The target was a DUF971 domain-containing protein from Verrucomicrobiaceae.

Target sequence: MIHAPCMASAFAQATVIGNELAIAFADGEELYLPLPMLRRACPCASCQGEPDALGRVVKPVVELGPRAFDLVKIDPIGGYALQFGWGDGHATGLYSFDYLRQLSLLGE

Starting minibinder sequence: SRRRFLKKIIAYFEKEVGKDSPFVKELKEVFEKEPKLLAMINFIQDYLEKNRKDKDYERILKAYNRMQIQ

Structure prediction before any mutation:
């Protein structure tokens, strides 16, 4: 299980050209993700909304400037996910590799 | 999408380094032989390691670092 290197498919490379990210894994899988789609799909609570102190779910109305779509940092997390840092300072989203694969298919 | 993305990498280096650069010419050959992201990235890394005296070395290195994410 843990000694199976193929199952731990290491994140090998990330490359940005224009508004598109390509991710390569050690097993040869490559994902292609438009940056605006990736930013809008951020799964974090700030992007999805949280109940306030009164129990109401307030959906955030956030106007995303052009820097919101600039990818400036990628942090691998626990061998199963990536955390992205964006040019507007947003960095709270944790994207599992399965979620990234799902998004890559939708972007086709 | 894969092929289109890889062509953007070539165009990027043509702009940053020059169409007549031996580096760019070799990068195009790698693309034609094996159009995969890792093959092209491995070539760039290997070229930089083995060609530190190339007249375009600093431009290649800066362009490469700019397209990579930390």
């Amino acid at each position: 299980m843990i000694h199976a290197p193929c199952m731990a498919s290491a994140f090998a490379q990330a490359t940005v050209i224009g508004n598109e990210l390509a991710i390569a894994f050690a097993d040869g899988e490559e994902l292609y993700l438009p940056l605006p789609m990736l930013r809008r799909a951020c799964p974090c609570a700030s992007c999805q909304g949280e109940p306030d102190a009164l129990g109401r779910v307030v959906k955030p109305v956030v106007e995303l400037g052009p820097r919101a779509f600039d990818l400036v940092k990628i942090d691998p997390i626990g061998g199963y996910a990536l955390q992205f840092g964006w040019g507007d300072g947003h960095a709270t989203g944790l994207y599992s590799f399965d979620y990234l694969r799902q998004l890559s298919l939708l972007g086709e | 999408s894969r092929r289109r993305f890889l062509k953007k990498i070539i165009a990027y280096f043509e702009k940053e380094v020059g169409k007549d650069s031996p580096f760019v010419k070799e990068l195009k050959e790698v693309f034609e032989k094996e159009p995969k992201l890792l093959a092209m990235i491995n070539f760039i890394q290997d070229y930089l390691e083995k060609n530190r005296k190339d007249k375009d070395y600093e431009r290649i290195l800066k362009a490469y670092n700019r397209m990579q994410i930390q």

Every structure and binding outcome described here was predicted by computation, and none was measured.

The first mutant put isoleucine in place of the binder's Ser1 and aspartate in place of Phe5, and was computed to be strongly unfavorable against its parent, the starting design. Ser1 had only grazed the target, but Phe5, on helix 1, had rested against the target's Thr15, Ile17, Glu20, Ala22 and Tyr32. The mutant could not be placed reliably, plausibly because a broad nonpolar contact gave way to a negative charge beside Glu20.

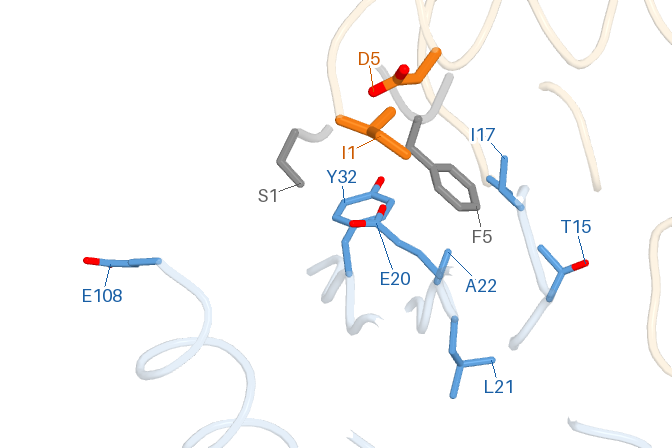
Isoleucine in place of Ser1 and aspartate in place of Phe5, with old side chains gray, new ones orange, and target residues including Ile17, Glu20 and Tyr32 blue. Dashes in these pictures mark polar contacts in a single prediction; a bond that most other predictions lack is treated as absent in the text.

Glutamine in place of Ser1, with phenylalanine in place of Met67, was computed to be unfavorable. On helix 4, the new ring still met the target's Thr15 and Ile17, but the backbone hydrogen bond from position 67 to target Val16 disappeared. The binder's Tyr12 and Leu38 also lost contacts, while Leu37 and Ile69 gained some. A rigid ring may have fitted less easily beside the target strand than flexible methionine.

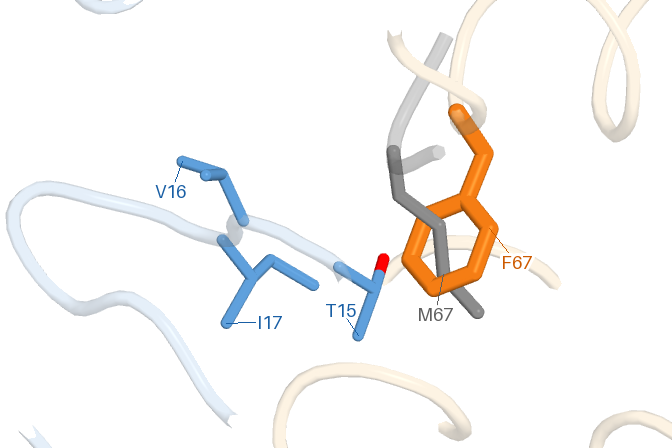
Phenylalanine in place of Met67, with target Thr15, Val16 and Ile17.

A mutant with glycine in place of Phe5 and glutamate in place of Leu37 was computed to be highly unfavorable. Leu37, on helix 3, had lain against target Ala22 and made a backbone hydrogen bond to target Glu30. No dependable complex emerged, probably because helices 1 and 3 both lost nonpolar contact surface.

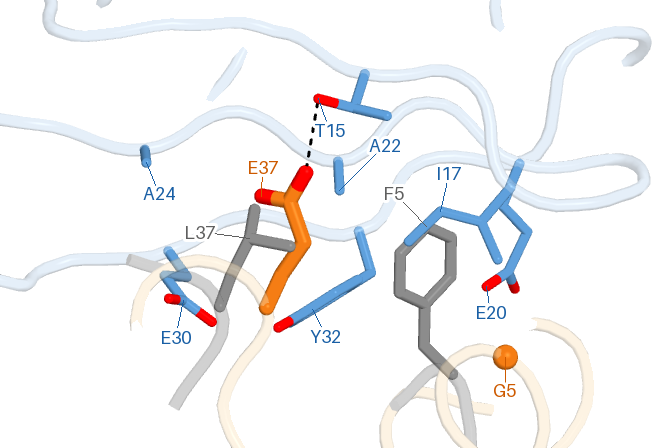
Glycine in place of Phe5 and glutamate in place of Leu37, with target Ile17, Ala22 and Glu30.

Tyrosine in place of Phe5 and lysine in place of Leu37 were also computed to be strongly unfavorable, leaving the binding mode uncertain. Tyrosine added only a hydroxyl, whereas lysine brought a charge toward the methyl group of target Ala22. Lysine was the more suspect on chemical grounds, but the two effects were not separated.

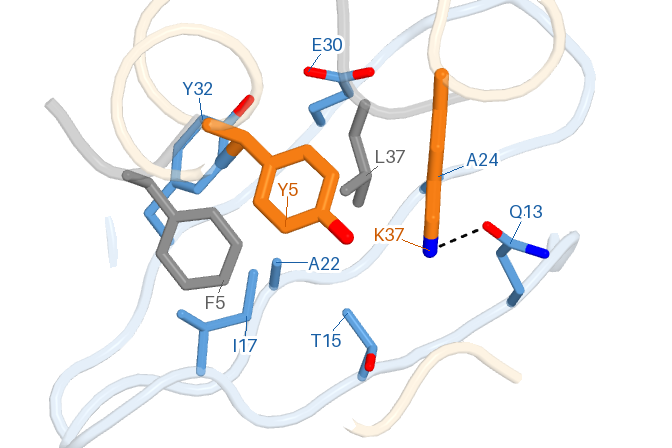
Tyrosine in place of Phe5 and lysine in place of Leu37, with target Thr15, Ala22 and Tyr32.

With phenylalanine in place of Ser1 and asparagine in place of Lys36, the computed result was unfavorable. Phe1 made fuller contact with the target's Tyr32 and Glu108, while loop position 36 stayed marginal, brushing target Glu30 but no longer Gly28. These contacts did not explain the decline. The starting design remained the parent.

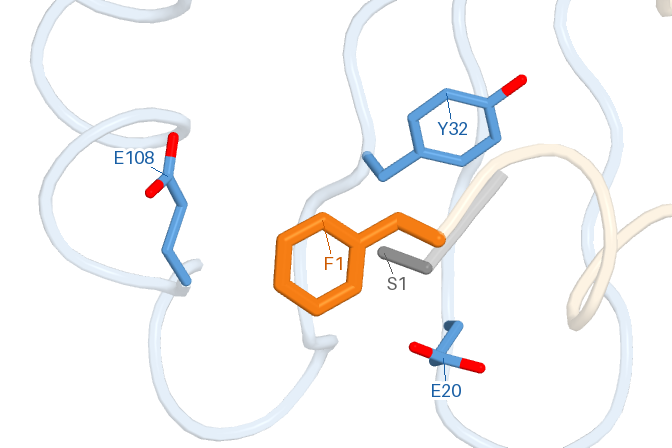
Phenylalanine in place of Ser1, with target Glu20, Tyr32 and Glu108.

Serine in place of Lys36, together with valine in place of Ile69, was computed to be favorable. In the binder's C-terminal loop, Val69 kept the contacts with target Val16, Leu71, Lys73 and Ile74 and added Val72. The binder's Leu37 also reached target Thr15 and Ala24, while Ser36 only skimmed target Glu30. The smaller valine may have seated more easily, although either mutation could have contributed. This mutant became the parent.

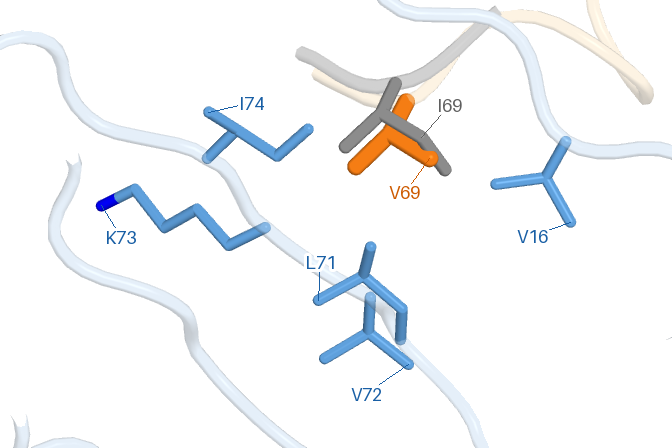
Valine in place of Ile69, with target Val16, Leu71, Val72, Lys73 and Ile74.

Lysine in place of Phe5 and histidine in place of Ile41 were computed to be roughly neutral. Lys5 kept contact with target Tyr32 and formed a salt bridge to target Glu20, as the binder's Arg4 and Lys8 lost theirs. On helix 3, His41 retained isoleucine's contact with target Gln13 and added hydrogen bonds to Gln13 and Thr15. The new polar interactions may have offset the loss of the phenyl ring. The parent was kept.

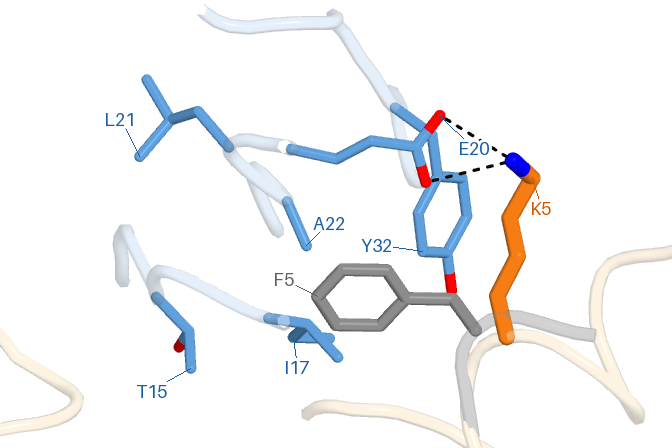
Lysine in place of Phe5, with target Ile17, Glu20 and Tyr32.

The mutant carrying alanine in place of Ser1 and valine in place of Phe5 was computed to be very unfavorable. Both new residues touched target Tyr32, but position 5 no longer reached Thr15, Ile17, Glu20 or Ala22. The binder's Met67 and Val69 also lost target Ile17 and Leu71, respectively. Valine seemed too short to span this surface and, unlike lysine, offered no salt bridge in exchange.

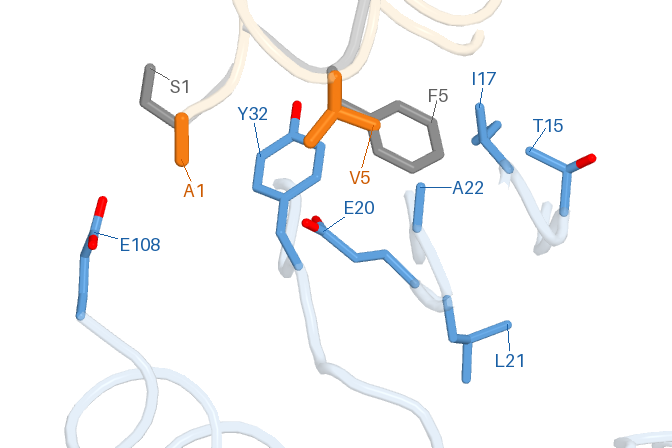
Alanine in place of Ser1 and valine in place of Phe5, with target Ile17, Ala22 and Tyr32.

Tryptophan in place of both Leu37 and Met67 was computed to be strongly unfavorable. In the parent, Leu37 had fitted against target Thr15, Ala22, Ala24 and Glu30, and Met67 against Thr15 and Ile17. The mutant gave no trustworthy bound structure. Both positions had been close enough to the target for backbone hydrogen bonds, so there was probably little room for bulky indole rings.

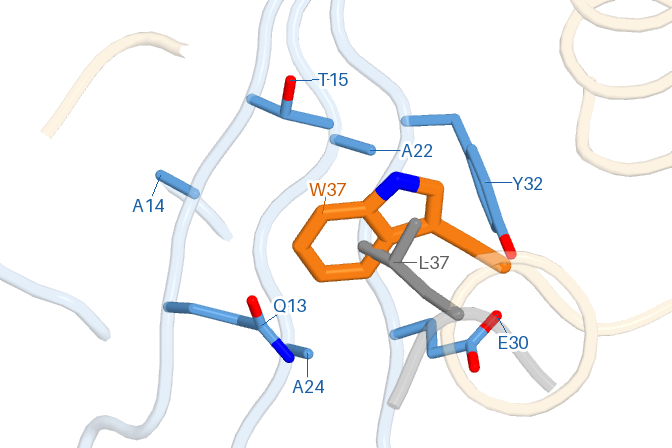
Tryptophan in place of Leu37, with target Thr15, Ala22, Ala24 and Glu30.

Next came tyrosine in place of Lys8 and asparagine in place of Ile41, a pair computed to be highly unfavorable. Lys8, on helix 1, had leaned on target Ile17 and paired with Glu20, while Ile41 had touched target Gln13. The mutations removed a charge at one site and nonpolar bulk at the other, but without a reliable complex the cause stayed unresolved.

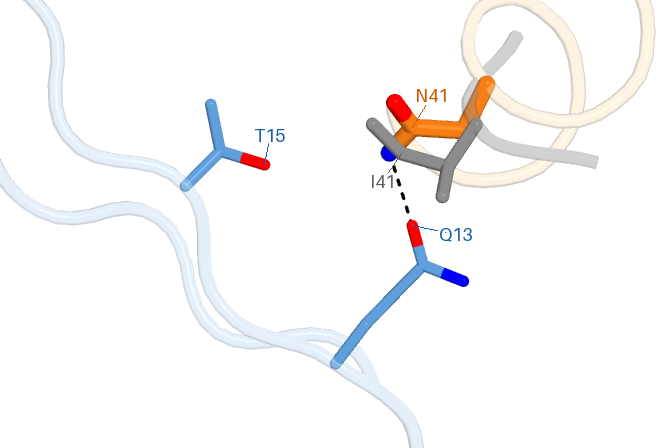
Asparagine in place of Ile41, with target Gln13 and Thr15.

For tyrosine in place of Arg4 and valine in place of Lys8, the computed effect was strongly unfavorable. Both original residues had formed salt bridges with target Glu20, and the mutant had no well-defined position on the target. Leaving that carboxylate without either positive partner was one possible cause, and valine's low helix propensity was another.

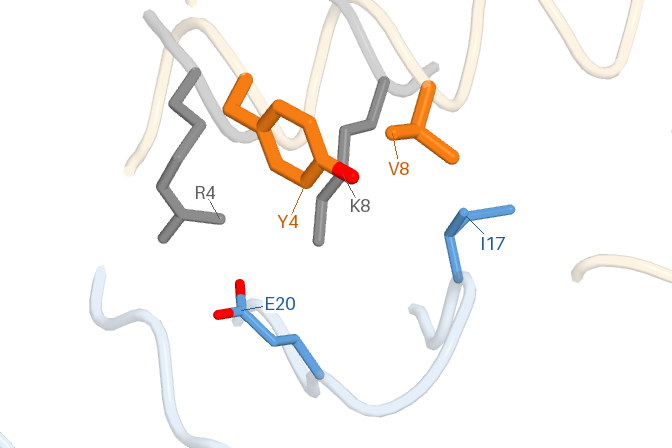
Tyrosine in place of Arg4 and valine in place of Lys8, with target Ile17 and Glu20.

Asparagine in place of Lys8, combined with isoleucine in place of Val69, was computed to be unfavorable. Asn8 lost the salt bridge to target Glu20 and hardly reached Ile17. The restored Ile69 held target Val16, Lys73 and Ile74 but lacked valine's contacts with Leu71 and Val72. This was consistent with a preference for valine at position 69, though it did not isolate one.

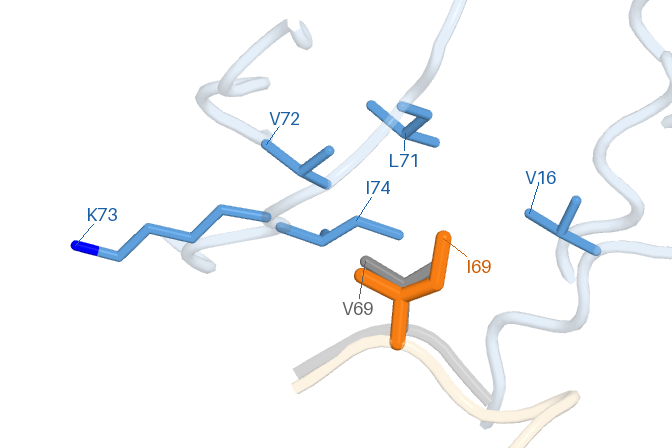
Isoleucine in place of Val69, with target Val16, Leu71, Val72, Lys73 and Ile74.

A mutant with asparagine in place of Leu37 and tryptophan in place of Leu38 was computed to be unfavorable. Asn37 hydrogen-bonded to target Thr15 but covered less of the nonpolar patch, keeping Ala22 and losing Ala24. Trp38 retained leucine's contacts with target Ala12, Gln13 and Ala24 and added hydrogen bonds to Glu30 and the Phe25 backbone. Meanwhile, the binder's Gln68 lost its hydrogen bonds to target Gln13 and Thr15. The new bonds apparently did not repay these losses.

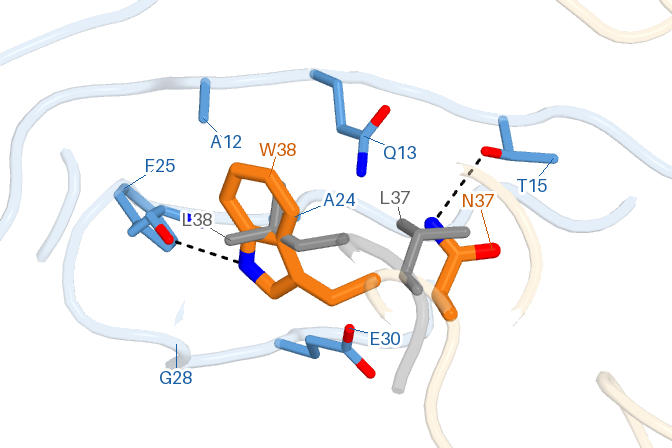
Asparagine in place of Leu37 and tryptophan in place of Leu38, with target Thr15, Ala24 and Phe25.

Isoleucine in place of Arg2 and arginine in place of Leu37 were computed to be very unfavorable. Arg2 had formed a salt bridge with target Glu30 and lain along Tyr32. No credible complex was obtained, as with the earlier glutamate and lysine at position 37. Each had a companion mutation, but together they suggested that the patch around target Ala22 and Ala24 tolerated charge poorly.

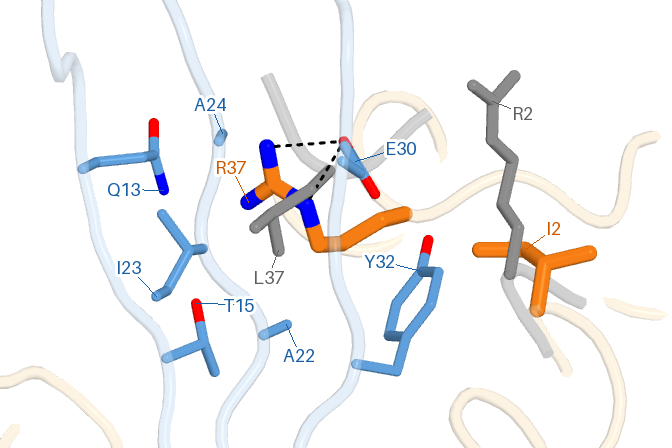
Isoleucine in place of Arg2 and arginine in place of Leu37, with target Ala22, Glu30 and Tyr32.

With phenylalanine in place of Leu37 and alanine in place of Ile41, the binder's computed outcome was strongly unfavorable. Phe37 spread farther than leucine, reaching target Gln13, Ala14 and Tyr32, while Ala41 nearly lost touch with Gln13. The binder's Gln68 again lost its hydrogen bonds, and Val69 left target Val72. As in the Trp38 mutant, a large ring on helix 3 may have disturbed the seating of helix 4.

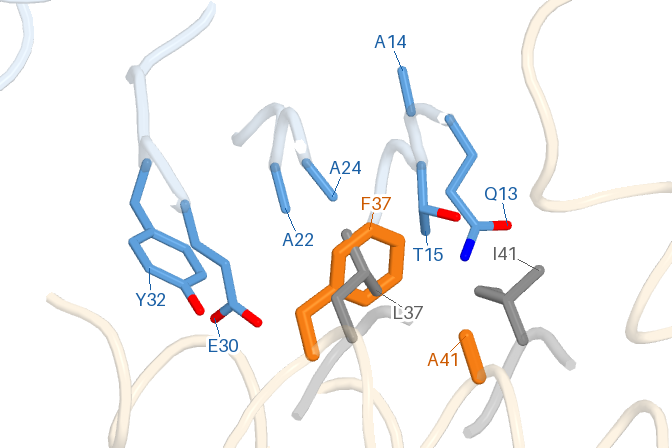
Phenylalanine in place of Leu37 and alanine in place of Ile41, with target Gln13, Thr15 and Ala22.

Tyrosine in place of Ile9, along with tryptophan in place of Tyr12, was computed to be highly unfavorable. Both original helix 1 residues had pressed against target Ile17. Tyr9 kept that contact and extended to target Thr15, but Trp12 scarcely met Ile17. Hydrogen bonds from the binder's Met67 to target Val16 and from Gln68 to target Thr15 were lost, suggesting that the extra bulk displaced helix 4.

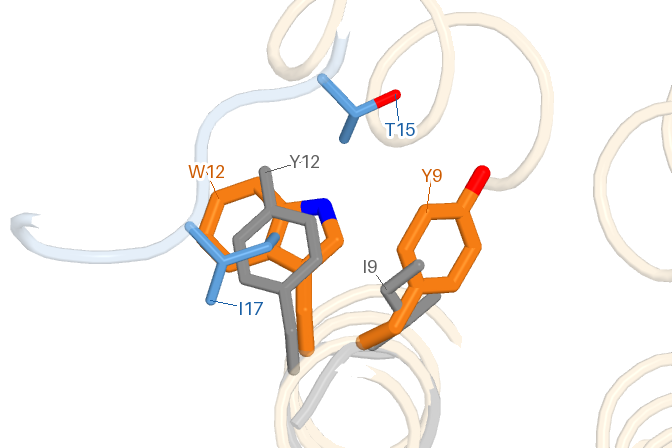
Tyrosine in place of Ile9 and tryptophan in place of Tyr12, with target Thr15 and Ile17.

The pairing of arginine in place of Lys8 with valine in place of Ile9 was computed to be unfavorable. Arg8 preserved the salt bridge to target Glu20 and added a hydrogen bond to the Ile17 backbone, and both new residues still contacted Ile17. Nothing in these contacts accounted for the result. The parent still carried only the Ser36 and Val69 mutations.

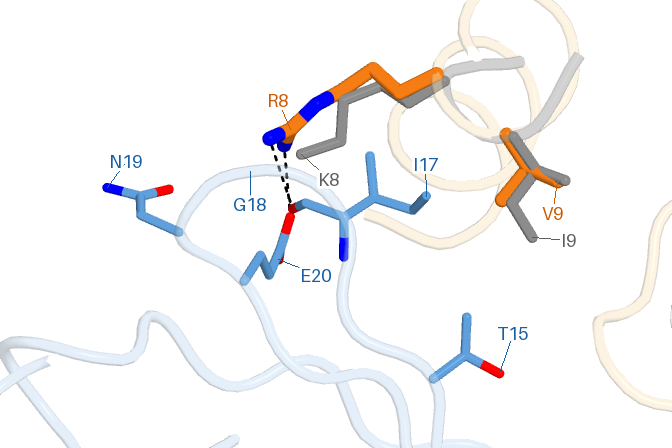
Arginine in place of Lys8 and valine in place of Ile9, with target Ile17 and Glu20.

Asparagine in place of Lys8, this time with valine in place of Ile41, was computed to be favorable. Val41 maintained the contact with target Gln13, while Asn8 gave up the salt bridge to target Glu20. The binder's Leu37 no longer rested against target Glu30, nor Val69 against Leu71, so the contacts did not explain the gain. Because Asn8 had been unfavorable alongside Ile69 on the same parent, the comparison pointed to valine at position 41, 69 or both. This mutant became the parent.

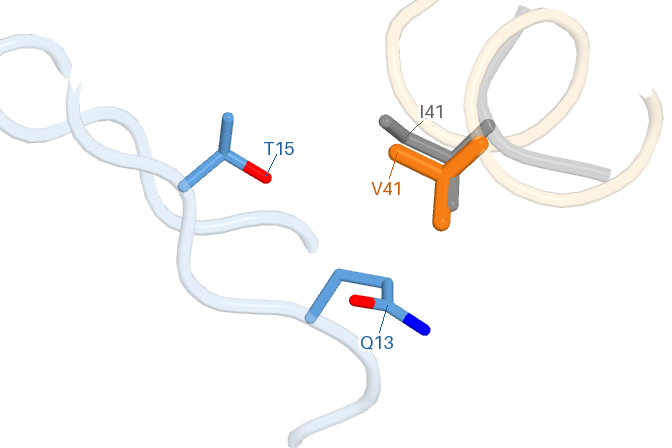
Valine in place of Ile41, with target Gln13 and Thr15.

Leucine in place of Arg2 and methionine in place of Tyr12 were computed to be about neutral. Leu2 touched target Glu30 without arginine's salt bridge or its contact with Tyr32, and Met12 only grazed target Ile17. The binder's Phe5 gained target Val16 and Leu21, contacts along helix 3 shifted, and Gln68 lost its bond to target Thr15. Gains and losses may have balanced, and the parent was retained.

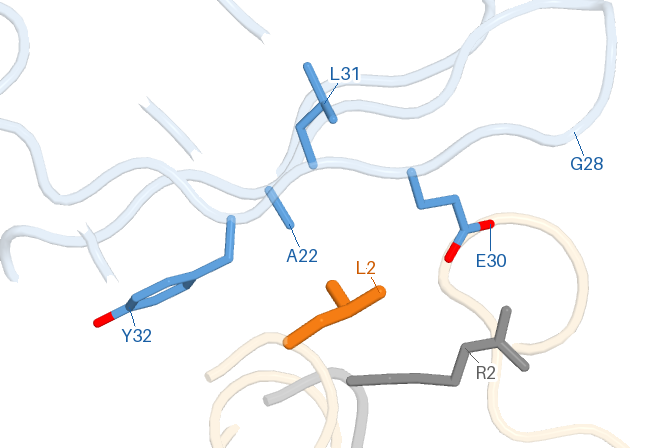
Leucine in place of Arg2, with target Glu30 and Tyr32.

The best design overall carried asparagine in place of Lys8, serine in place of Lys36, valine in place of Ile41 and valine in place of Ile69. Together these were computed to be strongly favorable relative to the start, with a confidently predicted interface.

Final sequence: SRRRFLKNIIAYFEKEVGKDSPFVKELKEVFEKEPSLLAMVNFIQDYLEKNRKDKDYERILKAYNRMQVQ

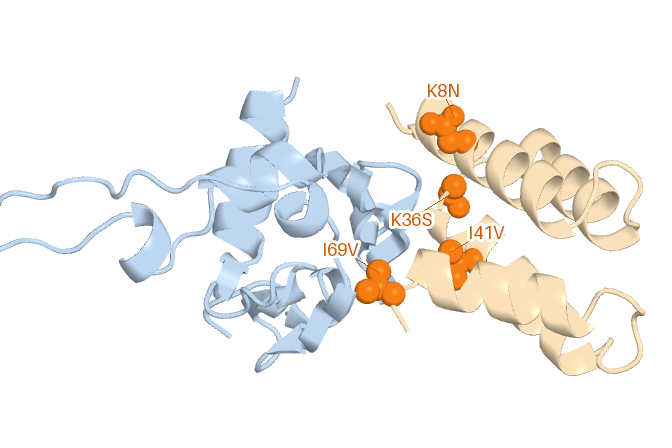
The final complex, with the target pale blue, the binder pale orange and side chains that differ from the start as orange spheres.

The predictions favored a binder that covered the target's strands with closely fitting, mostly nonpolar side chains. On helix 1, that meant Phe5 spanning target Thr15, Ile17, Glu20, Ala22 and Tyr32, with Ile9 and Tyr12 against Ile17. Lysine at position 5 was tolerated in a mutant that also carried His41. On helix 3, they favored Leu37 and Leu38 over the target's Ala22 and Ala24 patch, and valine at 41 beside target Gln13. At the C-terminal end, they favored Met67 with its backbone bond to target Val16, Gln68 hydrogen-bonded to target Gln13 and Thr15, and a compact valine at 69. The salt bridges from Arg2 and Lys8 appeared dispensable, although replacing Arg4 and Lys8 together fared badly.

Since mutations came in pairs, the features to avoid remained inferences: charge at binder position 37, a small or acidic residue at 5, and larger aromatic rings at 9, 12, 37, 38 or 67. Added contacts often failed to improve predicted binding, notably where the hydrogen bonds from helix 4 were lost in exchange.